# Tuning a nanobody against an archaeal NAD(P)H-hydrate epimerase

Our target is an NAD(P)H-hydrate epimerase from Archaea: MISTQEMKQLEDNCGISKGVLMENAGRGIAKALQDKFDIKNKKILIVSYHGNNGGDGFAAAGNLCDDAEVDVLFVGDDSKLKEEALTNFKKIENNDKVQILTLEAVDFSDYDIILDAIFGIGINGEIKDPLATLIKNLGKSKAIKVSIDVPSGINPDTGEKANVFFDPDLIITMHDIKKGLEGYKDKTVIVDIGIKN

Our starting nanobody, numbered sequentially rather than by an antibody scheme: QVQLQESGGGLVQAGGSLRLSCAASGSISSIKTMGWYRQAPGKEREFVATIFLLGSTNYADSVKGRFTISRDNAKNTVYLQMNSLKPEDTAVYYCAVSFRYTPRSRSDYDYWGQGTQVTVSS

Co-folded model of the target and the binder:
């Protein structure tokens, strides 16, 4: 198990660019999802914020769209897209097989699988509206619920639940299980993004 | 509740150039994507060019290399620079905007201008 501070140090010091780490994450997420579920001809919604967990969501969309019908619900601030998240947003912007939606255009009942790519290891504390209401509404869906890296609303170091949280059927986590996810081990899959311990 | 005002159309000889402009006003904060369509007499409205919020562009094959779309987000204005114009470019050119990040078809655009005539003489 790994702390968020240890994970950040590994990412910064591993000698692999953050762009390549995100590409590896996208492929690994897609493979983990394909290994767990029959995704062929399914409708998948990926819910992404503007941070790097959202960027992993964009990268996953590009790797899933040949096998499944993929939409991305972007709930972040587009002026805050930077570096590898920006790069991967532009890749799916230019990919005719992927639609990037806003909240007004989405009906959650249309999807077989929902991927939570909202918050990863970099965000803690109270979740404010409109994201709080969104997370609550995602929880009402009958879709298979998958979190990328860390369930949004769960503290990745302590496991403490925020005011709202996404309750997944599966967690696809990068490199190692985060310390706060000990109680989720039985529903967690680890993706190798190329970092050596 | 978005109003679009095109300008810059007119009559030009083949091989010439025109620059179209389209300014958006009203409830503009939700506009993500801006684009141009055109309609020749007796034809359906056809895609010309799109520019996404972050500056990525897409062009119809018939105009690629000759037309350039650009935008000024501070002015909520989209431009179409049309070079090496041909008689087959003669059409009413419509500005369009979308609240979607990735409109893929005409029906994905939410508001349309009234159009500006471009006539290319031989």
């Amino acid at each position: 198990m790994i702390s968020t501070q240890e994970m950040k140090q590994l990412e910064d010091n591993c000698g692999i660019s953050k762009g390549v780490l995100m590409e590896n994450a996208g492929r690994g997420i897609a493979k983990a999802l394909q290994d767990k579920f029959d995704i062929k001809n399914k409708k998948i919604l990926i819910v992404s914020y503007h941070g790097n967990n959202g960027g992993d969501g964009f990268a996953a969309a590009g790797n899933l769209c040949d096998d499944a019908e993929v939409d991305v619900l972007f709930v972040g601030d587009d002026s805050k897209l930077k570096e590898e998240a920006l790069t991967n947003f532009k890749k799916i912007e230019n990919n005719d097989k992927v639609q990037i939606l806003t909240l007004e255009a989405v009906d959650f009942s249309d999807y077989d699988i929902i991927l939570d790519a909202i918050f990863g290891i970099g965000i803690n504390g109270e979740i404010k509206d409109p994201l709080a209401t969104l997370i609550k509404n995602l929880g009402k869906s009958k879709a298979i619920k998958v979190s990328i890296d860390v369930p949004s609303g769960i503290n990745p170091d302590t496991g403490e639940k925020a005011n709202v949280f996404f309750d997944p059927d599966l967690i696809i986590t990068m490199h190692d299980i985060k310390k706060g996810l000990e109680g989720y081990k039985d529903k967690t899959v680890i993706v190798d993004i190329g970092i050596k311990n | 509740q978005v109003q679009l005002q095109e300008s810059g159309g007119g009559l030009v000889q083949a091989g010439g150039s025109l620059r179209l402009s389209c300014a958006a006003s009203g409830s503009i904060s939700s506009i993500k994507t801006m684009g141009w369509y055109r309609q020749a007499p007796g034809k359906e409205r056809e895609f010309v060019a799109t520019i996404f919020l972050l500056g990525s562009t897409n062009y119809a094959d018939s105009v690629k290399g000759r037309f350039t779309i650009s935008r000024d987000n501070a002015k909520n204005t989209v431009y179409l620079q049309m070079n090496s114009l041909k008689p087959e470019d003669t059409a009413v050119y419509y500005c369009a905007v979308s609240f979607r990040y990735t409109p893929r078809s005409r029906s994905d655009y939410d508001y349309w201008g009234q159009g500006t005539q471009v006539t290319v003489s031989s």

Every structure and every effect on binding we will discuss is computed, not measured.

## 1. F52H/Y101W/R104M

We begin with F52H/Y101W/R104M, which is predicted to impair binding severely. In the starting nanobody, Phe52 in CDR2 rests against the target's Glu93. In CDR3, Tyr101 nestles among the target's Phe74, Phe89, Ile100 and Thr102 and hydrogen-bonds to its Asp78, while Arg104 forms a salt bridge with the target's Asp96. The mutant cannot be placed reliably, so we cannot apportion the damage. We keep the starting design.

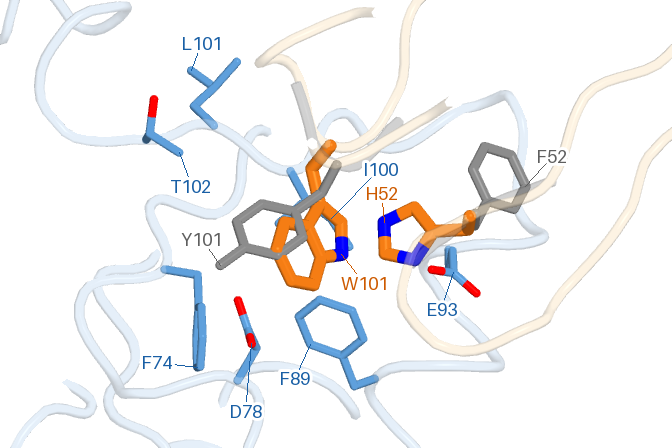
Y101W and F52H on the earlier pose, with old side chains gray, new ones orange, and target residues, including Phe89 and Glu93, blue. These views use one predicted model apiece and draw its polar contacts as dashes; the description keeps to bonds found in a majority of the models.

## 2. T33S/M34T

T33S/M34T is predicted to improve binding. Neither CDR1 position touches the target consistently, before or after. The gains appear in CDR2: the backbones of Leu53 and Leu54 now hydrogen-bond to the target's Glu93, and Leu54 reaches the target's Leu86. Perhaps the smaller side chains let the neighbouring loop settle closer. We carry both mutations forward.

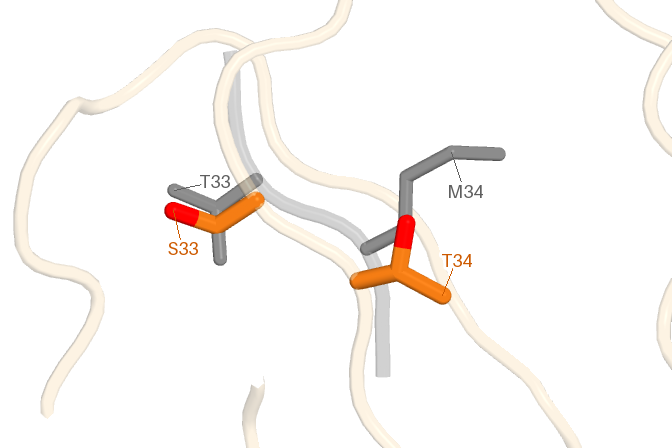
T33S and M34T, with no target residue near enough to show.

## 3. L53H/L54W/Y101R

With L53H/L54W/Y101R, predicted binding is greatly impaired. Our Leu53 normally touches the target's Asp78, and our Leu54 lies along the target helix bearing Leu86, Phe89, Lys90 and Glu93. No convincing pose survives. Tryptophan may be too bulky for that helical surface, and arginine would bring charge into the tyrosine's largely hydrophobic site.

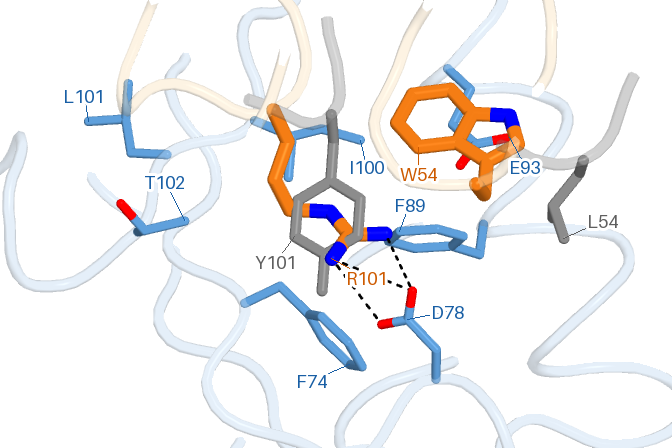
Y101R and L54W near the target's Phe74, Asp78, Phe89 and Glu93.

## 4. S56L/T102Y

Next comes S56L/T102Y, predicted to impair binding sharply. In the best design so far, Ser56 hydrogen-bonds to the target's Glu93 and Asn94, and the nanobody's Thr102 bonds to the backbone of the target's Ile100. Leucine has no hydroxyl, and tyrosine holds its own much farther out. These close polar contacts probably need small residues, although the mutant's placement is too uncertain to tell.

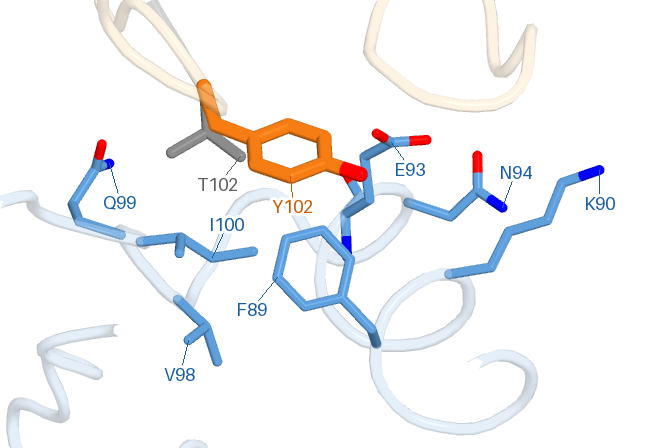
T102Y overlaid on the earlier pose, beside the target's Glu93 and Ile100.

## 5. L54D/F99M

L54D/F99M is predicted to impair binding heavily, and it yields no dependable pose. Our Phe99 only grazes the target's Thr102, so suspicion falls more on position 54. Aspartate there would replace hydrophobic packing with a negative charge near the target's Glu93.

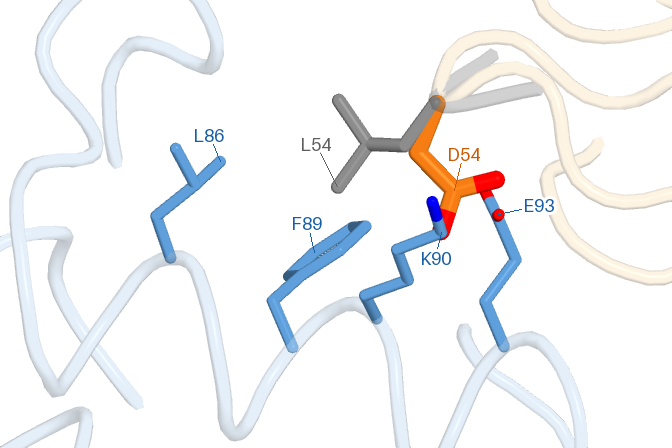
L54D on the earlier pose, facing the target's Leu86, Phe89, Lys90 and Glu93.

## 6. S56E/Y101M

For S56E/Y101M, the prediction is impaired binding. The new Glu56 sits close to the target's Glu93, where like charges should repel. Met101 keeps most of the tyrosine's packing and gains a backbone hydrogen bond with the target's Ile100, but loses the bond to its Asp78. Among other shifts, our Lys32 also loses its salt bridge to that aspartate. The new contacts apparently do not make up the difference.

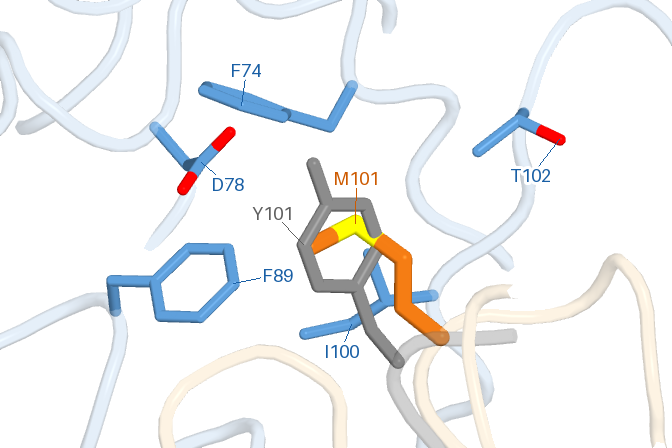
Y101M among the target's Phe74, Asp78, Phe89, Ile100 and Thr102.

## 7. T102S/R104E

T102S/R104E is predicted to impair binding by a wide margin. Serine preserves the threonine's contacts, which points us toward position 104. There, arginine hydrogen-bonds to the backbone of the target's Asn95 and Val98. Glutamate drops those bonds and lies against the target's Asp96, so charge repulsion is a plausible cause.

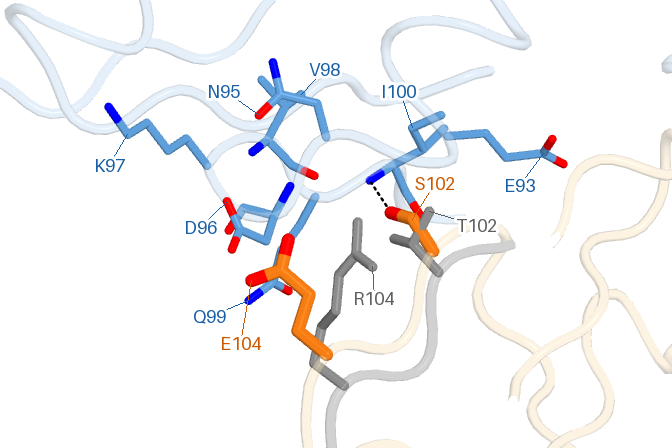
R104E and T102S beside the target's Asp96, Gln99 and Ile100.

## 8. L54Y/Y101H

Now take L54Y/Y101H: predicted binding is again drastically impaired. With no trustworthy pose, we can only reason from the old contacts. Tyrosine may crowd the target helix where leucine fits, while histidine is smaller and more polar than the ring it replaces against the target's Phe74 and Phe89.

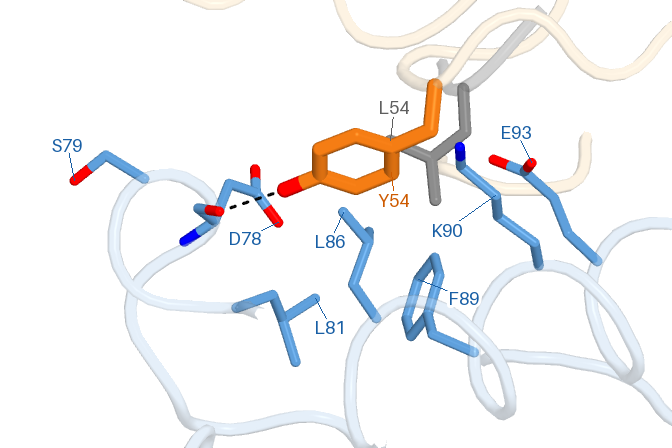
L54Y near the target's Leu86, Phe89, Lys90 and Glu93.

## 9. R104G/D108E

R104G/D108E is predicted to improve binding. Yet glycine gives up the arginine's hydrogen bonds to the target backbone, position 108 makes no lasting contact either way, and our Thr102 stops leaning on the target's Glu93. The contacts do not explain this gain, but they do show that the arginine is dispensable. This mutant becomes the best design so far.

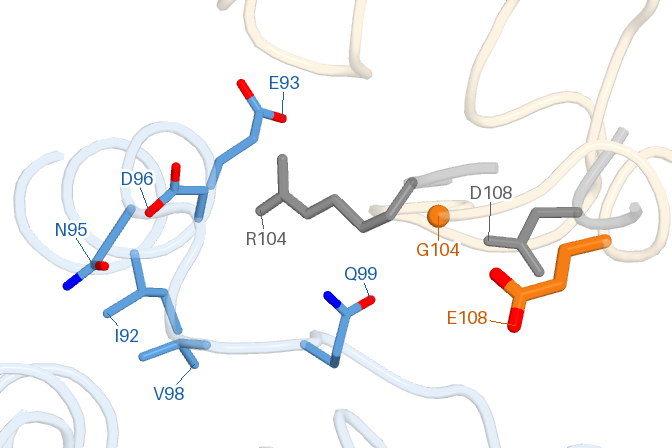
R104G and D108E, shown with the target's Asn95, Asp96 and Val98.

## 10. F52Y/R106E

The pair F52Y/R106E is predicted to impair binding. Tyrosine rests on the target's Glu93 just as phenylalanine does, and neither residue at position 106 engages the target steadily. The contacts offer no explanation, and we keep neither mutation.

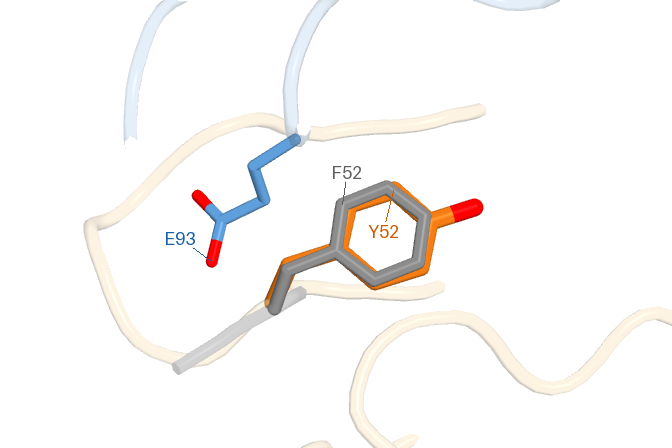
F52Y next to the target's Glu93.

## 11. F52Y/Y101E/T102V

F52Y/Y101E/T102V severely impairs predicted binding and leaves the pose unresolved. Glutamate at 101 would remove the aromatic packing and put an acid near the target's Asp78. Valine resembles threonine in shape, but lacks the hydroxyl that bonds to the backbone of the target's Ile100. Any of the three mutations could contribute.

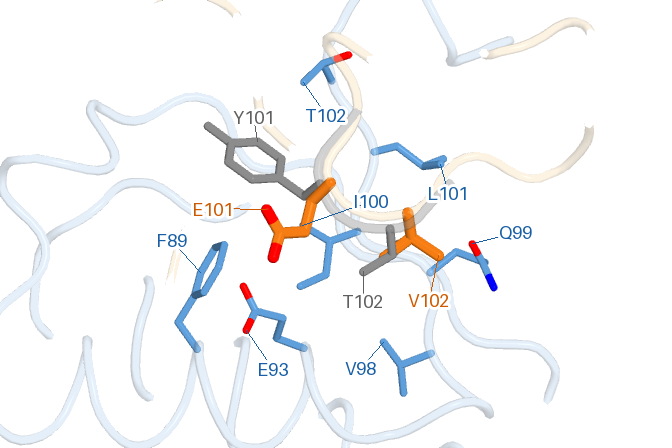
Y101E and T102V superimposed on the earlier pose, near the target's Phe89, Glu93 and Ile100.

## 12. I28T/G104Y/R106E

With I28T/G104Y/R106E, binding is predicted to improve. Where glycine makes no steady contact, Tyr104 lies against the target's Asp96, and our Thr102 regains its contact with the target's Glu93. Positions 28 and 106 stay out of the interface. The tyrosine is thus the likeliest contributor, although this mutant does not isolate it. All three mutations go forward.

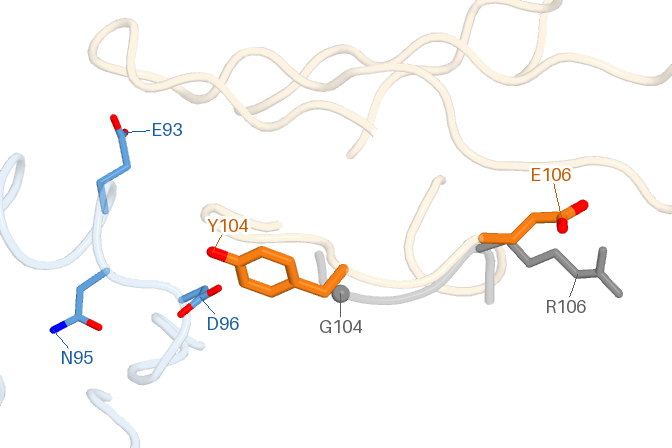
G104Y and R106E with the target's Glu93, Asn95 and Asp96.

## 13. L53F/S56G/Y101F

L53F/S56G/Y101F is predicted to impair binding greatly. Notice that two hydroxyls disappear: that of Ser56, which bonds to the target's Glu93, and that of Tyr101, which bonds to its Asp78. Position 53 also grows bulkier beside that aspartate. Each could matter, but we have no reliable pose to check.

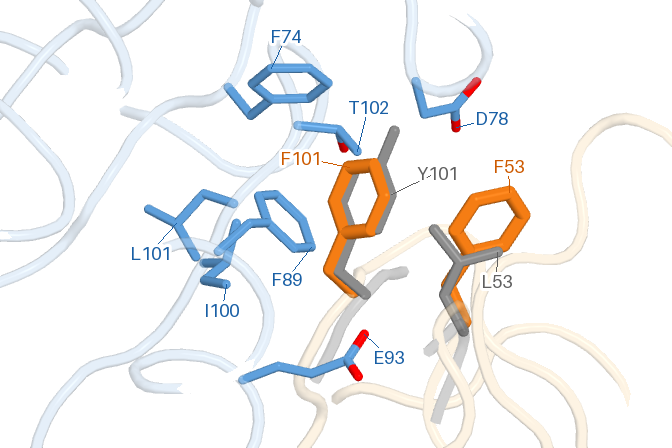
Y101F and L53F near the target's Asp78, Phe89 and Glu93.

## 14. F99V/Y104F

For F99V/Y104F, we see impaired predicted binding. Valine loses the faint contact with the target's Thr102, and the ring at 104 moves from the target's Asp96 to its Val98 and Gln99. The tyrosine's hydroxyl may help orient that ring, or our Phe99 may support CDR3.

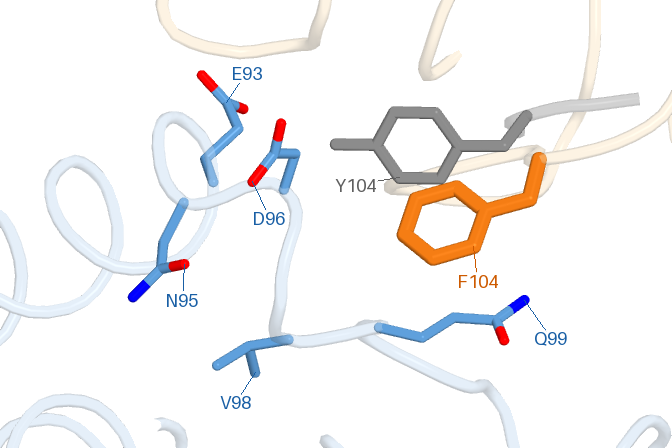
Y104F beside the target's Asp96, Val98 and Gln99.

## 15. F52Y/L54N

F52Y/L54N is predicted to impair binding sharply, with no clear docking position. Our Leu54 normally covers the target helix while its backbone bonds to the target's Lys90 and Glu93. Asparagine is neutral and similar in size, so lost hydrophobic packing is a reasonable suspect, though F52Y may share the blame.

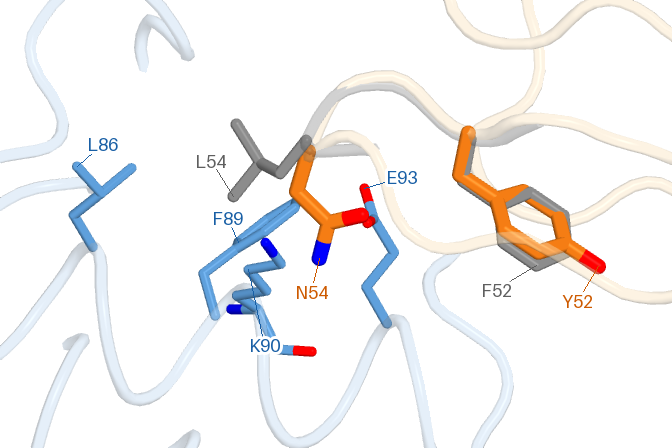
L54N and F52Y on the earlier pose, along the target's Leu86, Phe89, Lys90 and Glu93.

## 16. R100M/Y101W

R100M/Y101W brings a large impairment in predicted binding, and the pose becomes uncertain. Our Arg100 merely brushes the target's Ala105, whereas our Tyr101 is closely surrounded. Tryptophan probably cannot reproduce both the tyrosine's fit and its hydrogen bond to the target's Asp78.

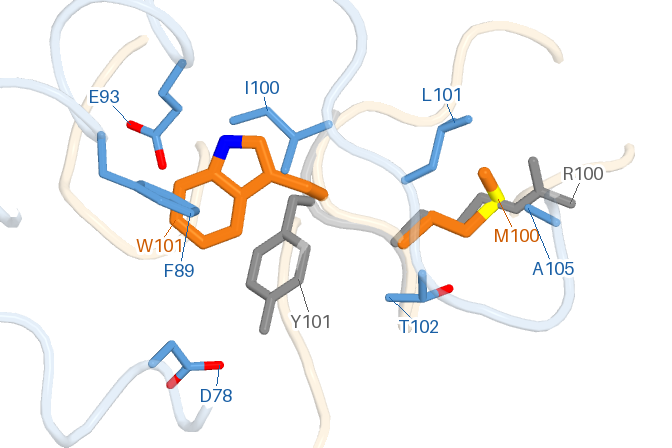
Y101W and R100M overlaid on the earlier pose, with the target's Asp78, Phe89 and Ala105.

## 17. L54D/Y101W

Combining L54D/Y101W is predicted to impair binding severely. Both original side chains press against the target's Phe89, so this mutant likely disturbs two hydrophobic anchors at once. No credible pose emerges.

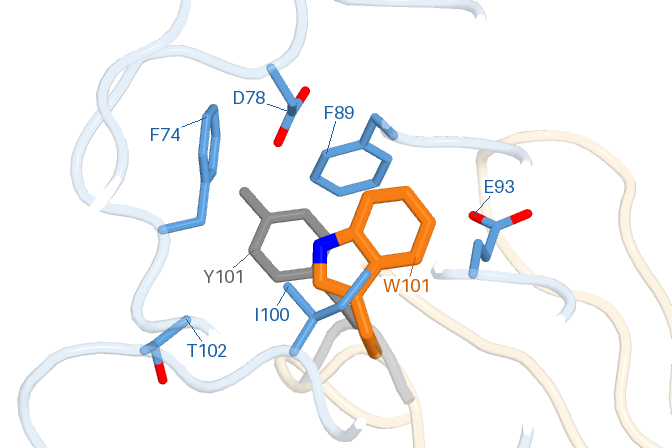
Y101W on the earlier pose, among the target's Phe74, Asp78, Phe89 and Ile100.

## 18. F52Y/S56G

F52Y/S56G is predicted to impair binding heavily. Tyr52 still touches the target's Glu93, but Gly56 loses the serine's hydrogen bonds to it, and our Leu54 loses its backbone bond to the target's Lys90. Our Tyr104 gains bonds to the backbone of the target's Asp96 and Val98, apparently too little to offset a looser hold on the helix.

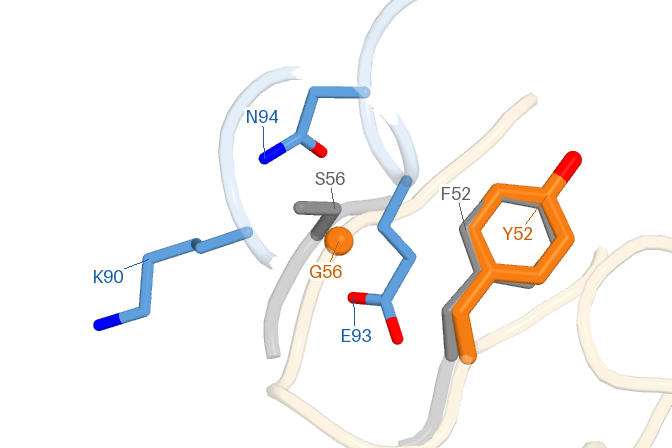
S56G and F52Y beside the target's Lys90, Glu93 and Asn94.

## What this target wants from a binder

Our best design overall is mutant 12, carrying I28T/T33S/M34T/R104Y/R106E/D108E relative to the start. Its interface is confidently modelled, and its predicted binding is greatly improved.

Here is its sequence: QVQLQESGGGLVQAGGSLRLSCAASGSTSSIKSTGWYRQAPGKEREFVATIFLLGSTNYADSVKGRFTISRDNAKNTVYLQMNSLKPEDTAVYYCAVSFRYTPYSESEYDYWGQGTQVTVSS

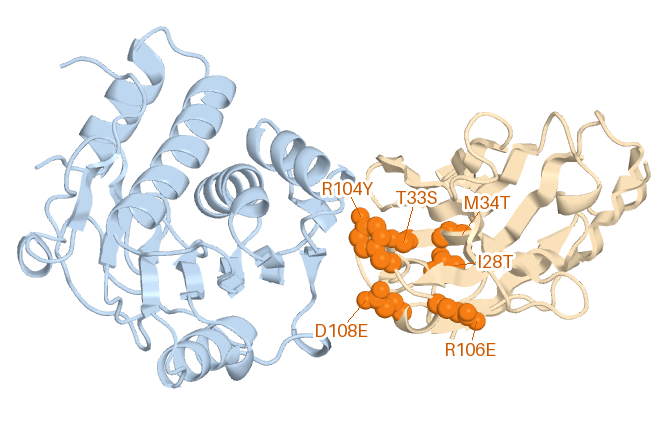
The whole final complex, with the target pale blue, the nanobody pale orange, and side chains that differ from the start as orange spheres.

The predictions favor two anchors, with the caution that every mutant changes several residues at once. In CDR3, they favor Tyr101, whose ring meets the target's Phe74, Phe89 and Ile100 while its hydroxyl reaches the target's Asp78. Our Lys32 and Leu53 also engage that aspartate, and our Thr102 offers a small hydroxyl-bearing side chain to the target's strand backbone.

In CDR2, they favor hydrophobic Leu54 on the target helix, with Phe52, small polar Ser56 and the loop's backbone gathered around the target's Glu93.

They disfavor acids at nanobody positions 54, 56, 101 and 104, all near target carboxylates. They also disfavor polar or bulky replacements for Leu54, loss of the Ser56 hydroxyl, and every substitute tried for Tyr101. The room for predicted improvement lies around the anchors, in supporting residues such as CDR1 positions 33 and 34, and at the interface's edge, where position 104 accommodates tyrosine.